Engineer: The target is small ribosomal subunit protein bS16 from Xylella fastidiosa: MVKIRLTRGGAKKRPFYQIIVTDSRNKRDGRNIERVGHYNPVAQGAESRVVLNMARVEHWVRNGAQLTDKVRSLLKEVSKTQATAA

The starting binder is a nanobody: QGQLVESGGGLVQPGGSLRLSCADAGDTSSGSFMAWYRQAPGKERELVARIILGGIAYYADFVKGRFTISRDNAKSTLYLQMNSLKPEDTAMYYCARERYGGGRIIPAYWGQGTRVTVSA

The two are predicted to dock like this:
């Protein structure tokens, strides 16, 4: 099964997540096929909270990849851009 | 890159419904995001609803469950089902193709608009 999910890659005191495409059908425990972005929950200032290679994400979704709930939440957060502009 | 052609606007009474359509002559299988915006006279253009990959939709707070955005990829058409229309929904409604950049989704290409008027 091809999924797009988060993996924790940051320091213990400073979490940082990679957004990866995995496939458990051909390999043990969903081996990493491709890194398509990252998520920094403690981003500050000019740091980006979510960075996505959206073309690659769309490619995998069109080819049947499932989004984990956490990834869907990040995409929903991204979809809210400019909704709160005064 | 395709042309965006909106249709389905018109005059309706308060409480009425309309379904807006946006035909995208281009291939909607590309990396584009789609949205509906509106602009009332004397006001700035504002986001109404957005649909992105995976069928994830976002609605502005003023929609309050009255509108539904959807997309038919086979027909390359974006829809906005508008129910329980109010006079304050009177505006030009624009279809937009959007793109992701710099951590944000921004409008990249606009249709010409379709007029919606809600009055007694």
């Amino acid at each position: 099964m091809v999924k797009i999910r988060l993996t924790r890659g940051g320091a213990k005191k400073r979490p940082f997540y990679q957004i990866i495409v995995t496939d458990s059908r051909n390999k043990r425990d969903g081996r990493n096929i491709e890194r398509v972005g990252h998520y920094n929950p403690v981003a500050q200032g000019a740091e980006s909270r979510v960075v996505l290679n959206m073309a690659r994400v769309e490619h995998w979704v069109r080819n049947g990849a499932q989004l984990t709930d956490k990834v869907r939440s990040l995409l929903k957060e991204v979809s809210k851009t400019q909704a709160t502009a005064a | 890159q395709g042309q965006l052609v909106e249709s389905g606007g018109g005059l309706v009474q308060p409480g009425g419904s309309l379904r807006l359509s946006c035909a995208d002559a281009g291939d909607t299988s590309s990396g584009s995001f789609m949205a509906w915006y509106r602009q009332a006279p004397g006001k700035e253009r504002e986001l109404v609803a957005r649909i992105i990959l995976g069928g994830i939709a976002y609605y502005a707070d003023f929609v309050k469950g009255r509108f539904t955005i959807s997309r038919d990829n086979a027909k390359s058409t974006l829809y906005l089902q508008m129910n329980s229309l109010k006079p304050e929904d009177t505006a030009m409604y624009y279809c937009a193709r959007e793109r992701y950049g710099g951590g944000r989704i921004i409008p990249a290409y606009w249709g010409q608009g379709t007029r919606v008027t809600v009055s007694a």

Where do they meet?

Analyst: On a largely helical face, around target Met54 to Arg62 and Leu75 to Lys80, and along the tail that follows. Numbering is sequential along each chain, with no antibody scheme. Every structure and binding effect here is computed, not measured.

Engineer: What does swapping binder arginine 50 to glutamate, in CDR2, do?

Analyst: It brings a large predicted loss. Arg50 hydrogen-bonds to the backbone of target Ser79 and Thr81, whereas the variant cannot be placed reliably. Glutamate probably fails to serve backbone oxygens that need a donor.

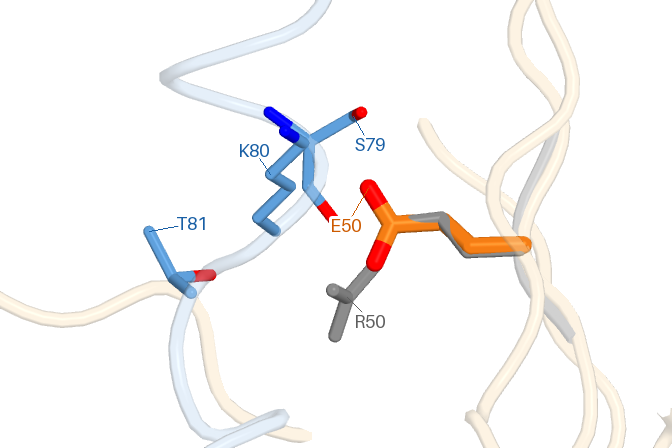
Arginine 50 to glutamate, overlaid on the earlier pose, with the old side chain gray, the new orange, and target Ser79, Lys80 and Thr81 blue. The close-ups each come from a single predicted structure, whose polar contacts are dashed; the text goes by what most predictions agree on, which may be fewer bonds.

Engineer: And glycine 54 to leucine, also in CDR2?

Analyst: Predicted affinity rises, and this becomes the working design. Glycine only grazes target Val61, while leucine rests against it, plausibly burying more hydrophobic surface. Elsewhere, binder Ser30 and Ala57 gain hydrogen bonds to target Glu58 and Lys76, though some other contacts lapse.

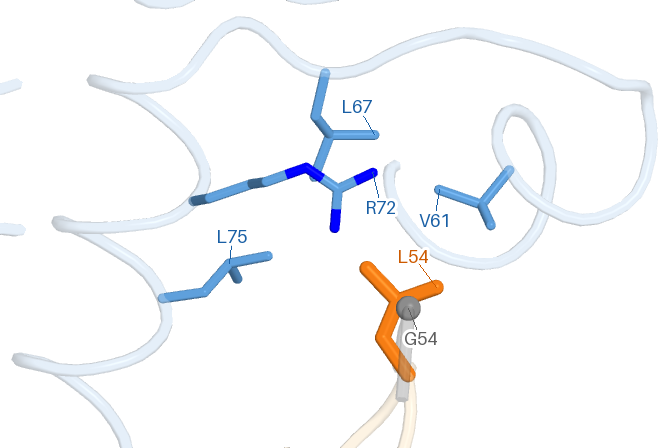
Glycine 54 to leucine, with target Val61, Leu67, Arg72 and Leu75.

Engineer: In CDR3, what about isoleucine 105 to alanine?

Analyst: Computed binding holds level, so Ile105 stays. Alanine gives up contact with target Thr81 and Ala83 but keeps the backbone bond to Thr84. Binder Tyr100 and Tyr37 take up those contacts, which may compensate.

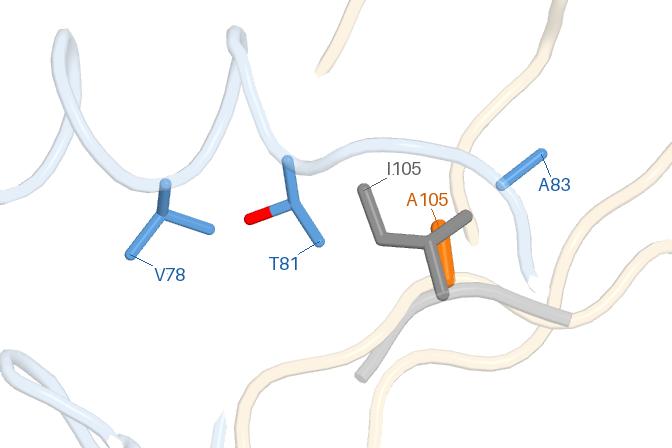
Isoleucine 105 to alanine, with target Val78, Thr81 and Ala83.

Engineer: How does leucine 54 to tyrosine fare?

Analyst: It is expected to hurt. Tyrosine only skims target Val61, where leucine sits snugly, and binder Ser30 loses its bond to target Glu58. The larger, rigid ring seems a poorer fit.

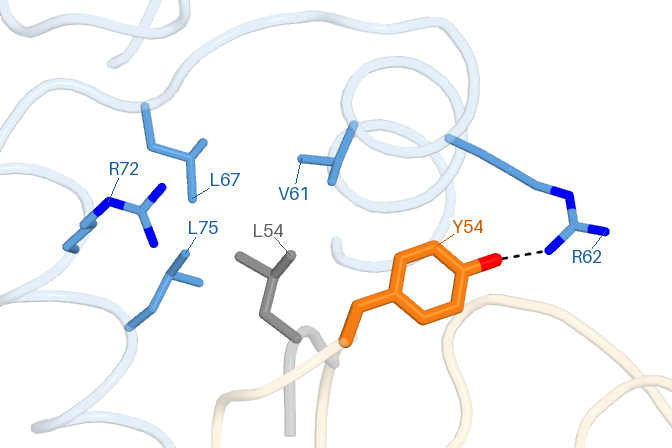
Leucine 54 to tyrosine, with target Val61, Arg62 and Leu67.

Engineer: What about glutamate 98 to tyrosine, in CDR3?

Analyst: Predicted affinity falls sharply, and no dependable binding arrangement emerges. Glu98 merely brushes target Ala83, so its contacts don't explain this. It may support the shape of its own loop.

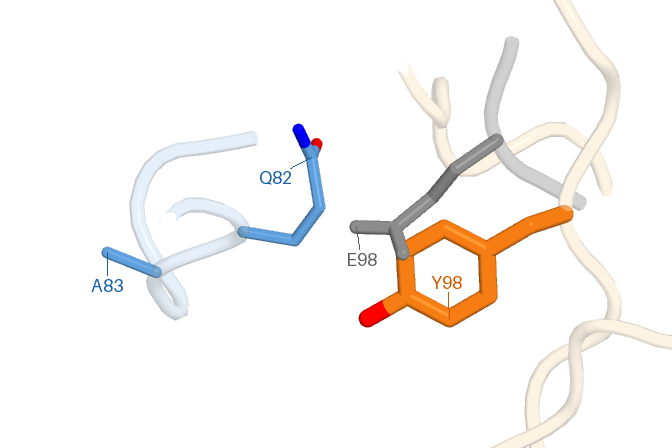
Glutamate 98 to tyrosine, with target Gln82 and Ala83.

Engineer: And the trial of arginine 50 to leucine?

Analyst: Computed binding goes down steeply, leaving the complex uncertain. Leucine's side chain cannot make arginine's hydrogen bonds to target Ser79 and Thr81, and hydrophobic bulk is apparently no substitute.

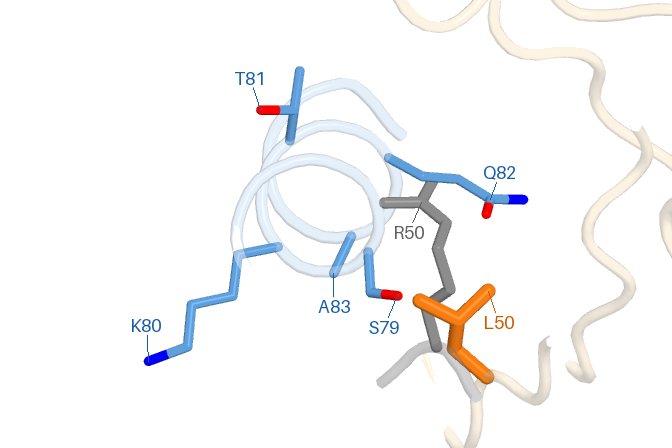
Arginine 50 to leucine, with target Ser79 through Ala83.

Engineer: What does arginine 50 to threonine give?

Analyst: A large predicted loss, again without a trustworthy placement. Threonine can donate a hydrogen bond, but is probably too short to reach the target backbone as arginine does.

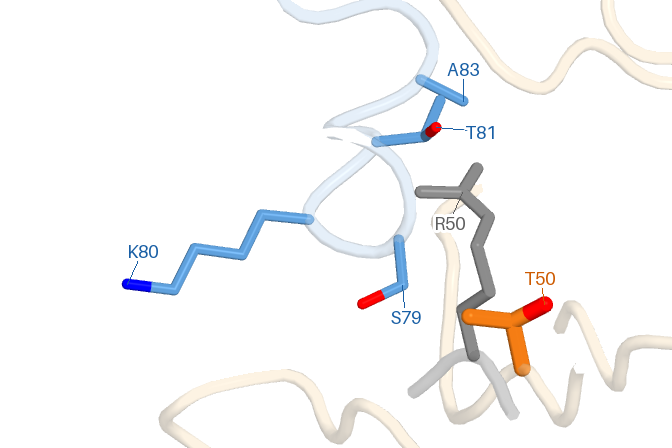
Arginine 50 to threonine, with target Ser79, Lys80 and Thr81.

Engineer: How about isoleucine 52 to leucine, in CDR2?

Analyst: That is predicted to impair binding severely. Ile52 lies against target Leu75 and Ser79, and leucine keeps only Ser79. Binder Phe33 also loses target Val78, and Arg50 sits less closely against the target. Since the side chains are isomers, shape is the likely cause.

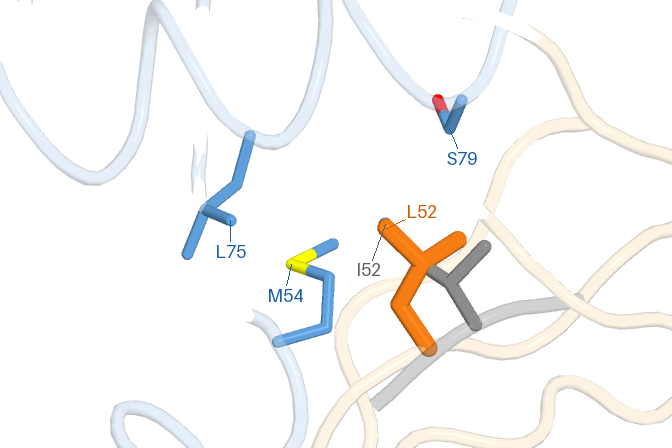
Isoleucine 52 to leucine, with target Met54, Leu75 and Ser79.

Engineer: And proline 107 to valine, in CDR3?

Analyst: It is a predicted gain, and Val107 joins the working design. Proline leans on target Ala83, while valine only brushes Ala83 and Thr84, so contacts don't account for it. Removing proline's ring might let the backbone settle beside the target's tail.

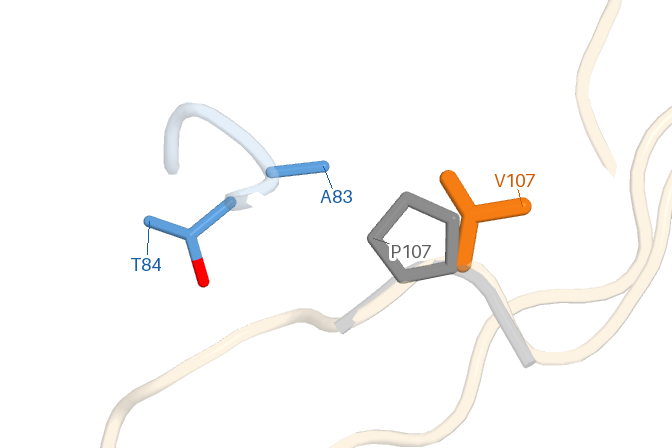
Proline 107 to valine, with target Ala83 and Thr84.

Engineer: What happens with isoleucine 56 to leucine, in CDR2?

Analyst: Predicted affinity falls. Leucine keeps target Leu75 but loses Lys76, and the neighbouring bond from binder Ala57 goes too. Branching close to the backbone may help hold this stretch against the helix.

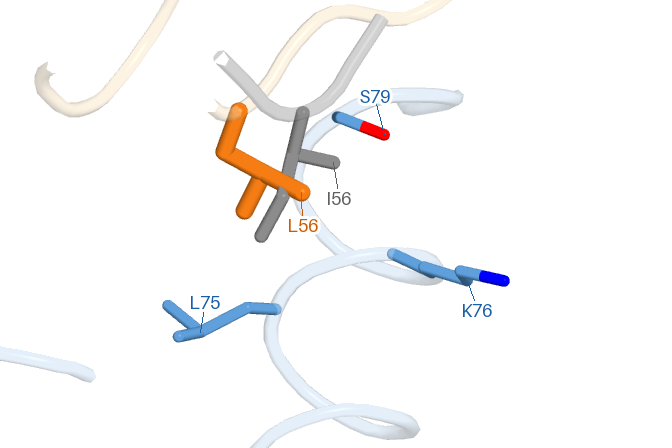
Isoleucine 56 to leucine, with target Leu75, Lys76 and Ser79.

Engineer: And tyrosine 58 to arginine, in the same loop?

Analyst: Computed binding is about the same, so Tyr58 remains. Both lie along target Ser79 and Lys80, suggesting that arginine's long stem can replace the ring, although binder Ala57 loses its hydrogen bond.

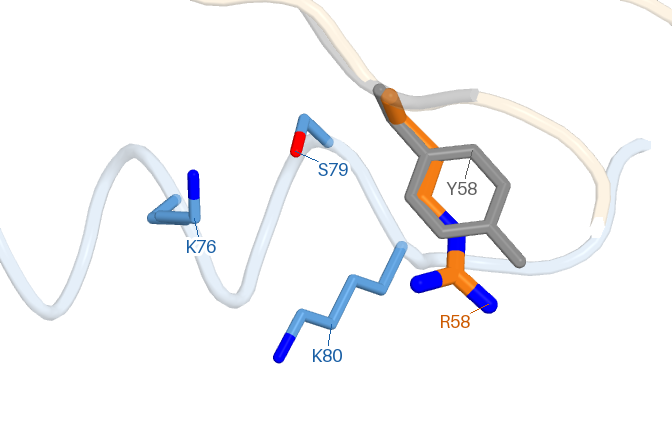
Tyrosine 58 to arginine, with target Lys76, Ser79 and Lys80.

Engineer: Next door, what of alanine 57 to threonine?

Analyst: Predicted affinity is steady, and the swap isn't kept. Either residue bonds to target Lys76 through its backbone, which probably makes the side chain incidental.

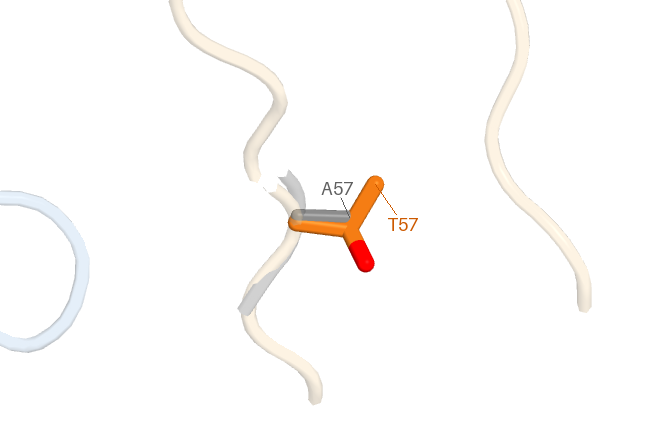
Alanine 57 to threonine, with no target residue near enough to draw.

Engineer: How does isoleucine 105 to lysine do?

Analyst: It is predicted to impair binding. Lysine retains the contacts with target Thr81, Ala83 and Thr84 and adds hydrogen bonds, including to the backbone of Val78 and Thr81, so contacts alone don't explain it. Stripping water from its charge may cost more than those bonds return.

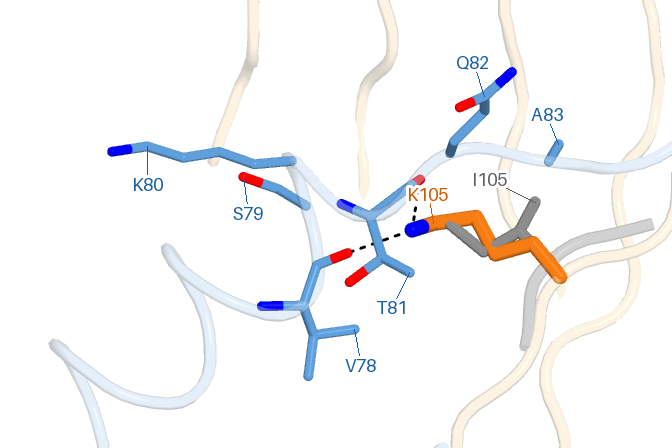
Isoleucine 105 to lysine, with target Val78 through Ala83.

Engineer: And isoleucine 52 to threonine?

Analyst: That is expected to hurt badly. Threonine loses target Leu75 and scarcely reaches Ser79, while binder Leu53 and Leu54 also shed contacts. It branches like isoleucine, so hydrophobic bulk appears to matter as well as shape.

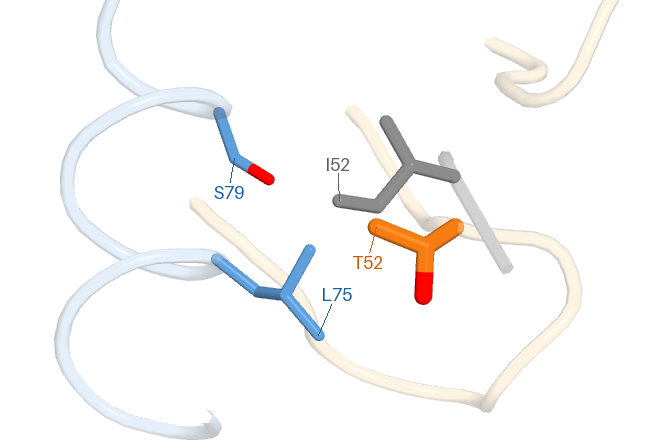
Isoleucine 52 to threonine, with target Leu75 and Ser79.

Engineer: What about alanine 57 to lysine?

Analyst: No real change is predicted, and Ala57 stays. The backbone bond to target Lys76 persists, and the long, charged side chain presumably points into solvent.

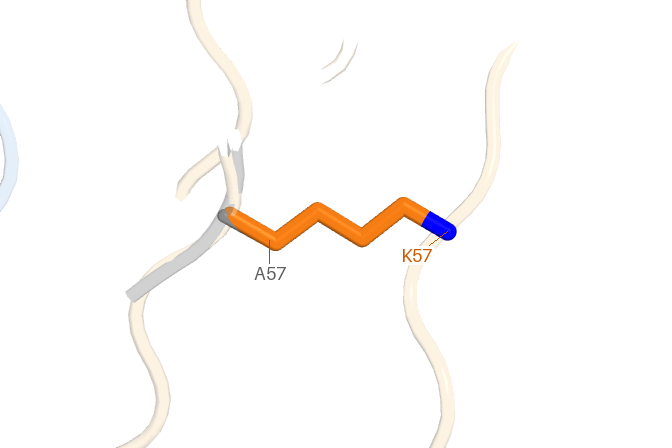
Alanine 57 to lysine, with no target residue close enough to show.

Engineer: In CDR3, what does tyrosine 100 to leucine do?

Analyst: Computed binding goes down. Leucine still touches target Leu52, Met54 and Val78, but tyrosine's hydrogen bonds to the backbone of target Val50 and Leu52 disappear. The hydroxyl likely anchors the ring at this strand.

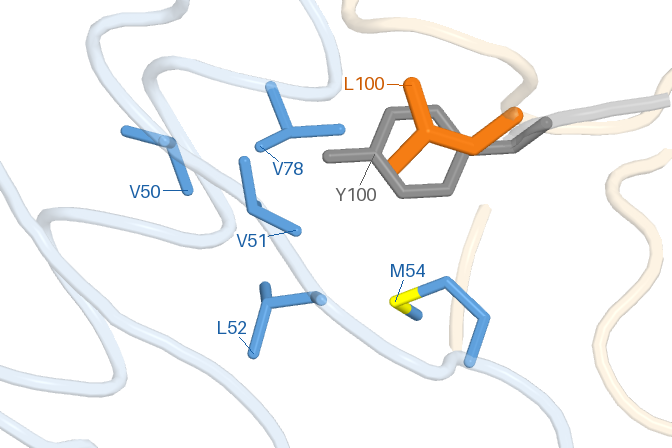
Tyrosine 100 to leucine, with target Val50, Leu52, Met54 and Val78.

Engineer: And arginine 104 to isoleucine, in that loop?

Analyst: Predicted affinity hardly moves, so Arg104 is retained. It has no lasting target contact in the working design, and isoleucine only grazes target Thr81 and Thr84. The position looks peripheral.

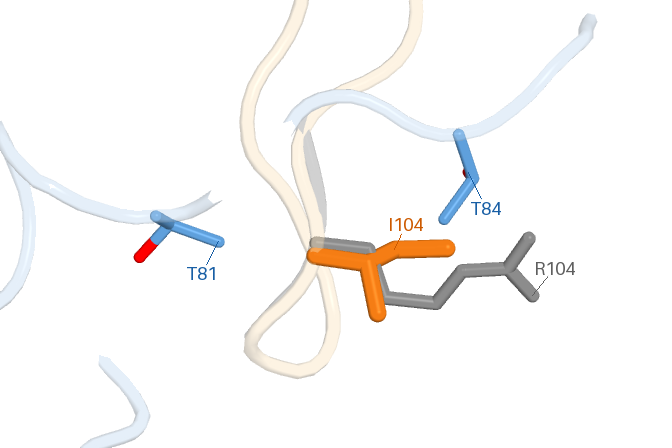
Arginine 104 to isoleucine, with target Thr81 and Thr84.

Engineer: How does arginine 50 to glutamine turn out?

Analyst: The predicted loss is large, and the binder's placement is unreliable. Glutamine has hydrogen-bond donors, but may lack the reach and positive charge to hold the backbone of target Ser79 and Thr81.

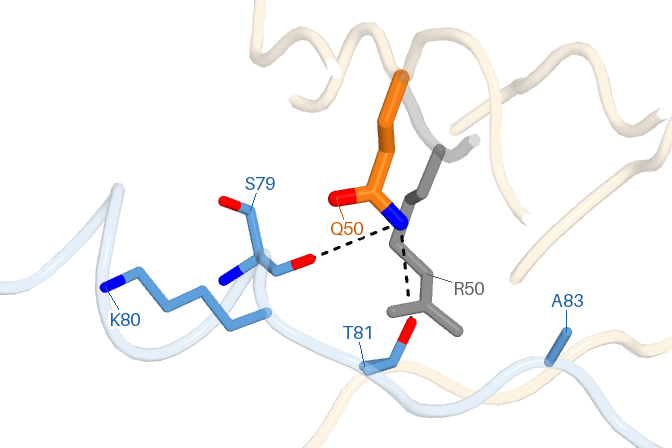
Arginine 50 to glutamine, with target Ser79, Lys80 and Thr81.

Engineer: And leucine 53 to isoleucine, in CDR2?

Analyst: It is predicted to improve binding, and enters the working design. Isoleucine keeps target Met54, Val57 and Glu58 and adds Leu75, though binder Leu54 loses target Leu67. Its shape may bridge the helices better.

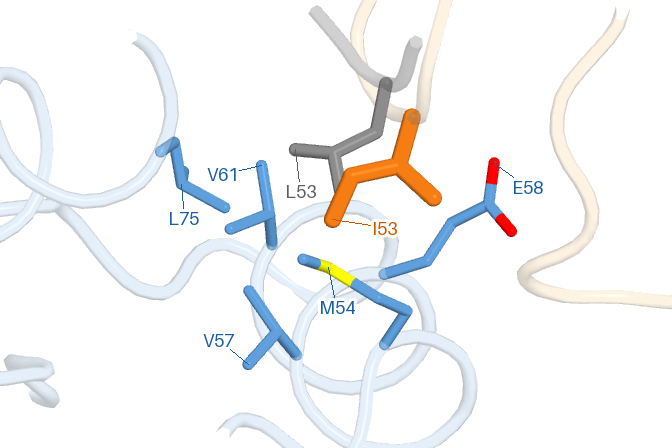
Leucine 53 to isoleucine, with target Met54, Val57, Glu58 and Leu75.

Engineer: Which design is best overall?

Analyst: The one combining glycine 54 to leucine, proline 107 to valine and leucine 53 to isoleucine. Its predicted binding is far better than the start's, with a confidently modelled interface: QGQLVESGGGLVQPGGSLRLSCADAGDTSSGSFMAWYRQAPGKERELVARIIILGIAYYADFVKGRFTISRDNAKSTLYLQMNSLKPEDTAMYYCARERYGGGRIIVAYWGQGTRVTVSA

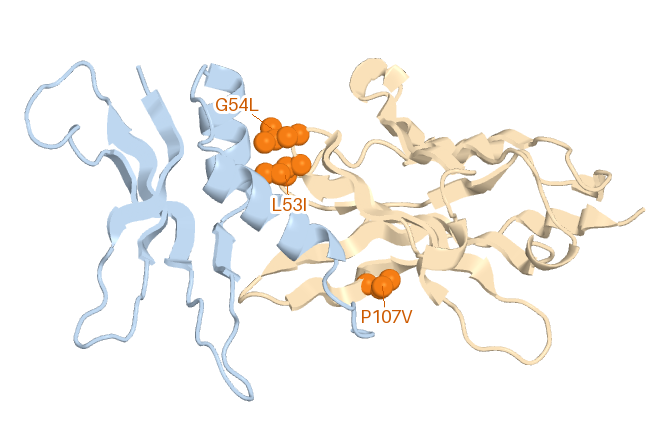
The final complex, with the target pale blue, the binder pale orange and side chains that differ from the start as orange spheres.

Engineer: So what does this target want from a binder?

Analyst: The predictions favor donors that reach its exposed backbone: binder Arg50 for target Ser79 and Thr81, and binder Tyr100 for target Val50 and Leu52. Against the helices, they favor precisely shaped aliphatic side chains, with isoleucine at binder positions 52, 53 and 56 and leucine at 54. Along the tail they prefer valine to proline at binder 107, whose backbone pairs with target Thr84 in the final model.

Binder positions 57, 58 and 104 tolerate the swaps tried, and 105 accepts alanine. The predictions argue against tyrosine at 54, lysine at 105 and leucine at 56 or 100, and most strongly against replacing Arg50 or Ile52, or putting tyrosine in place of Glu98.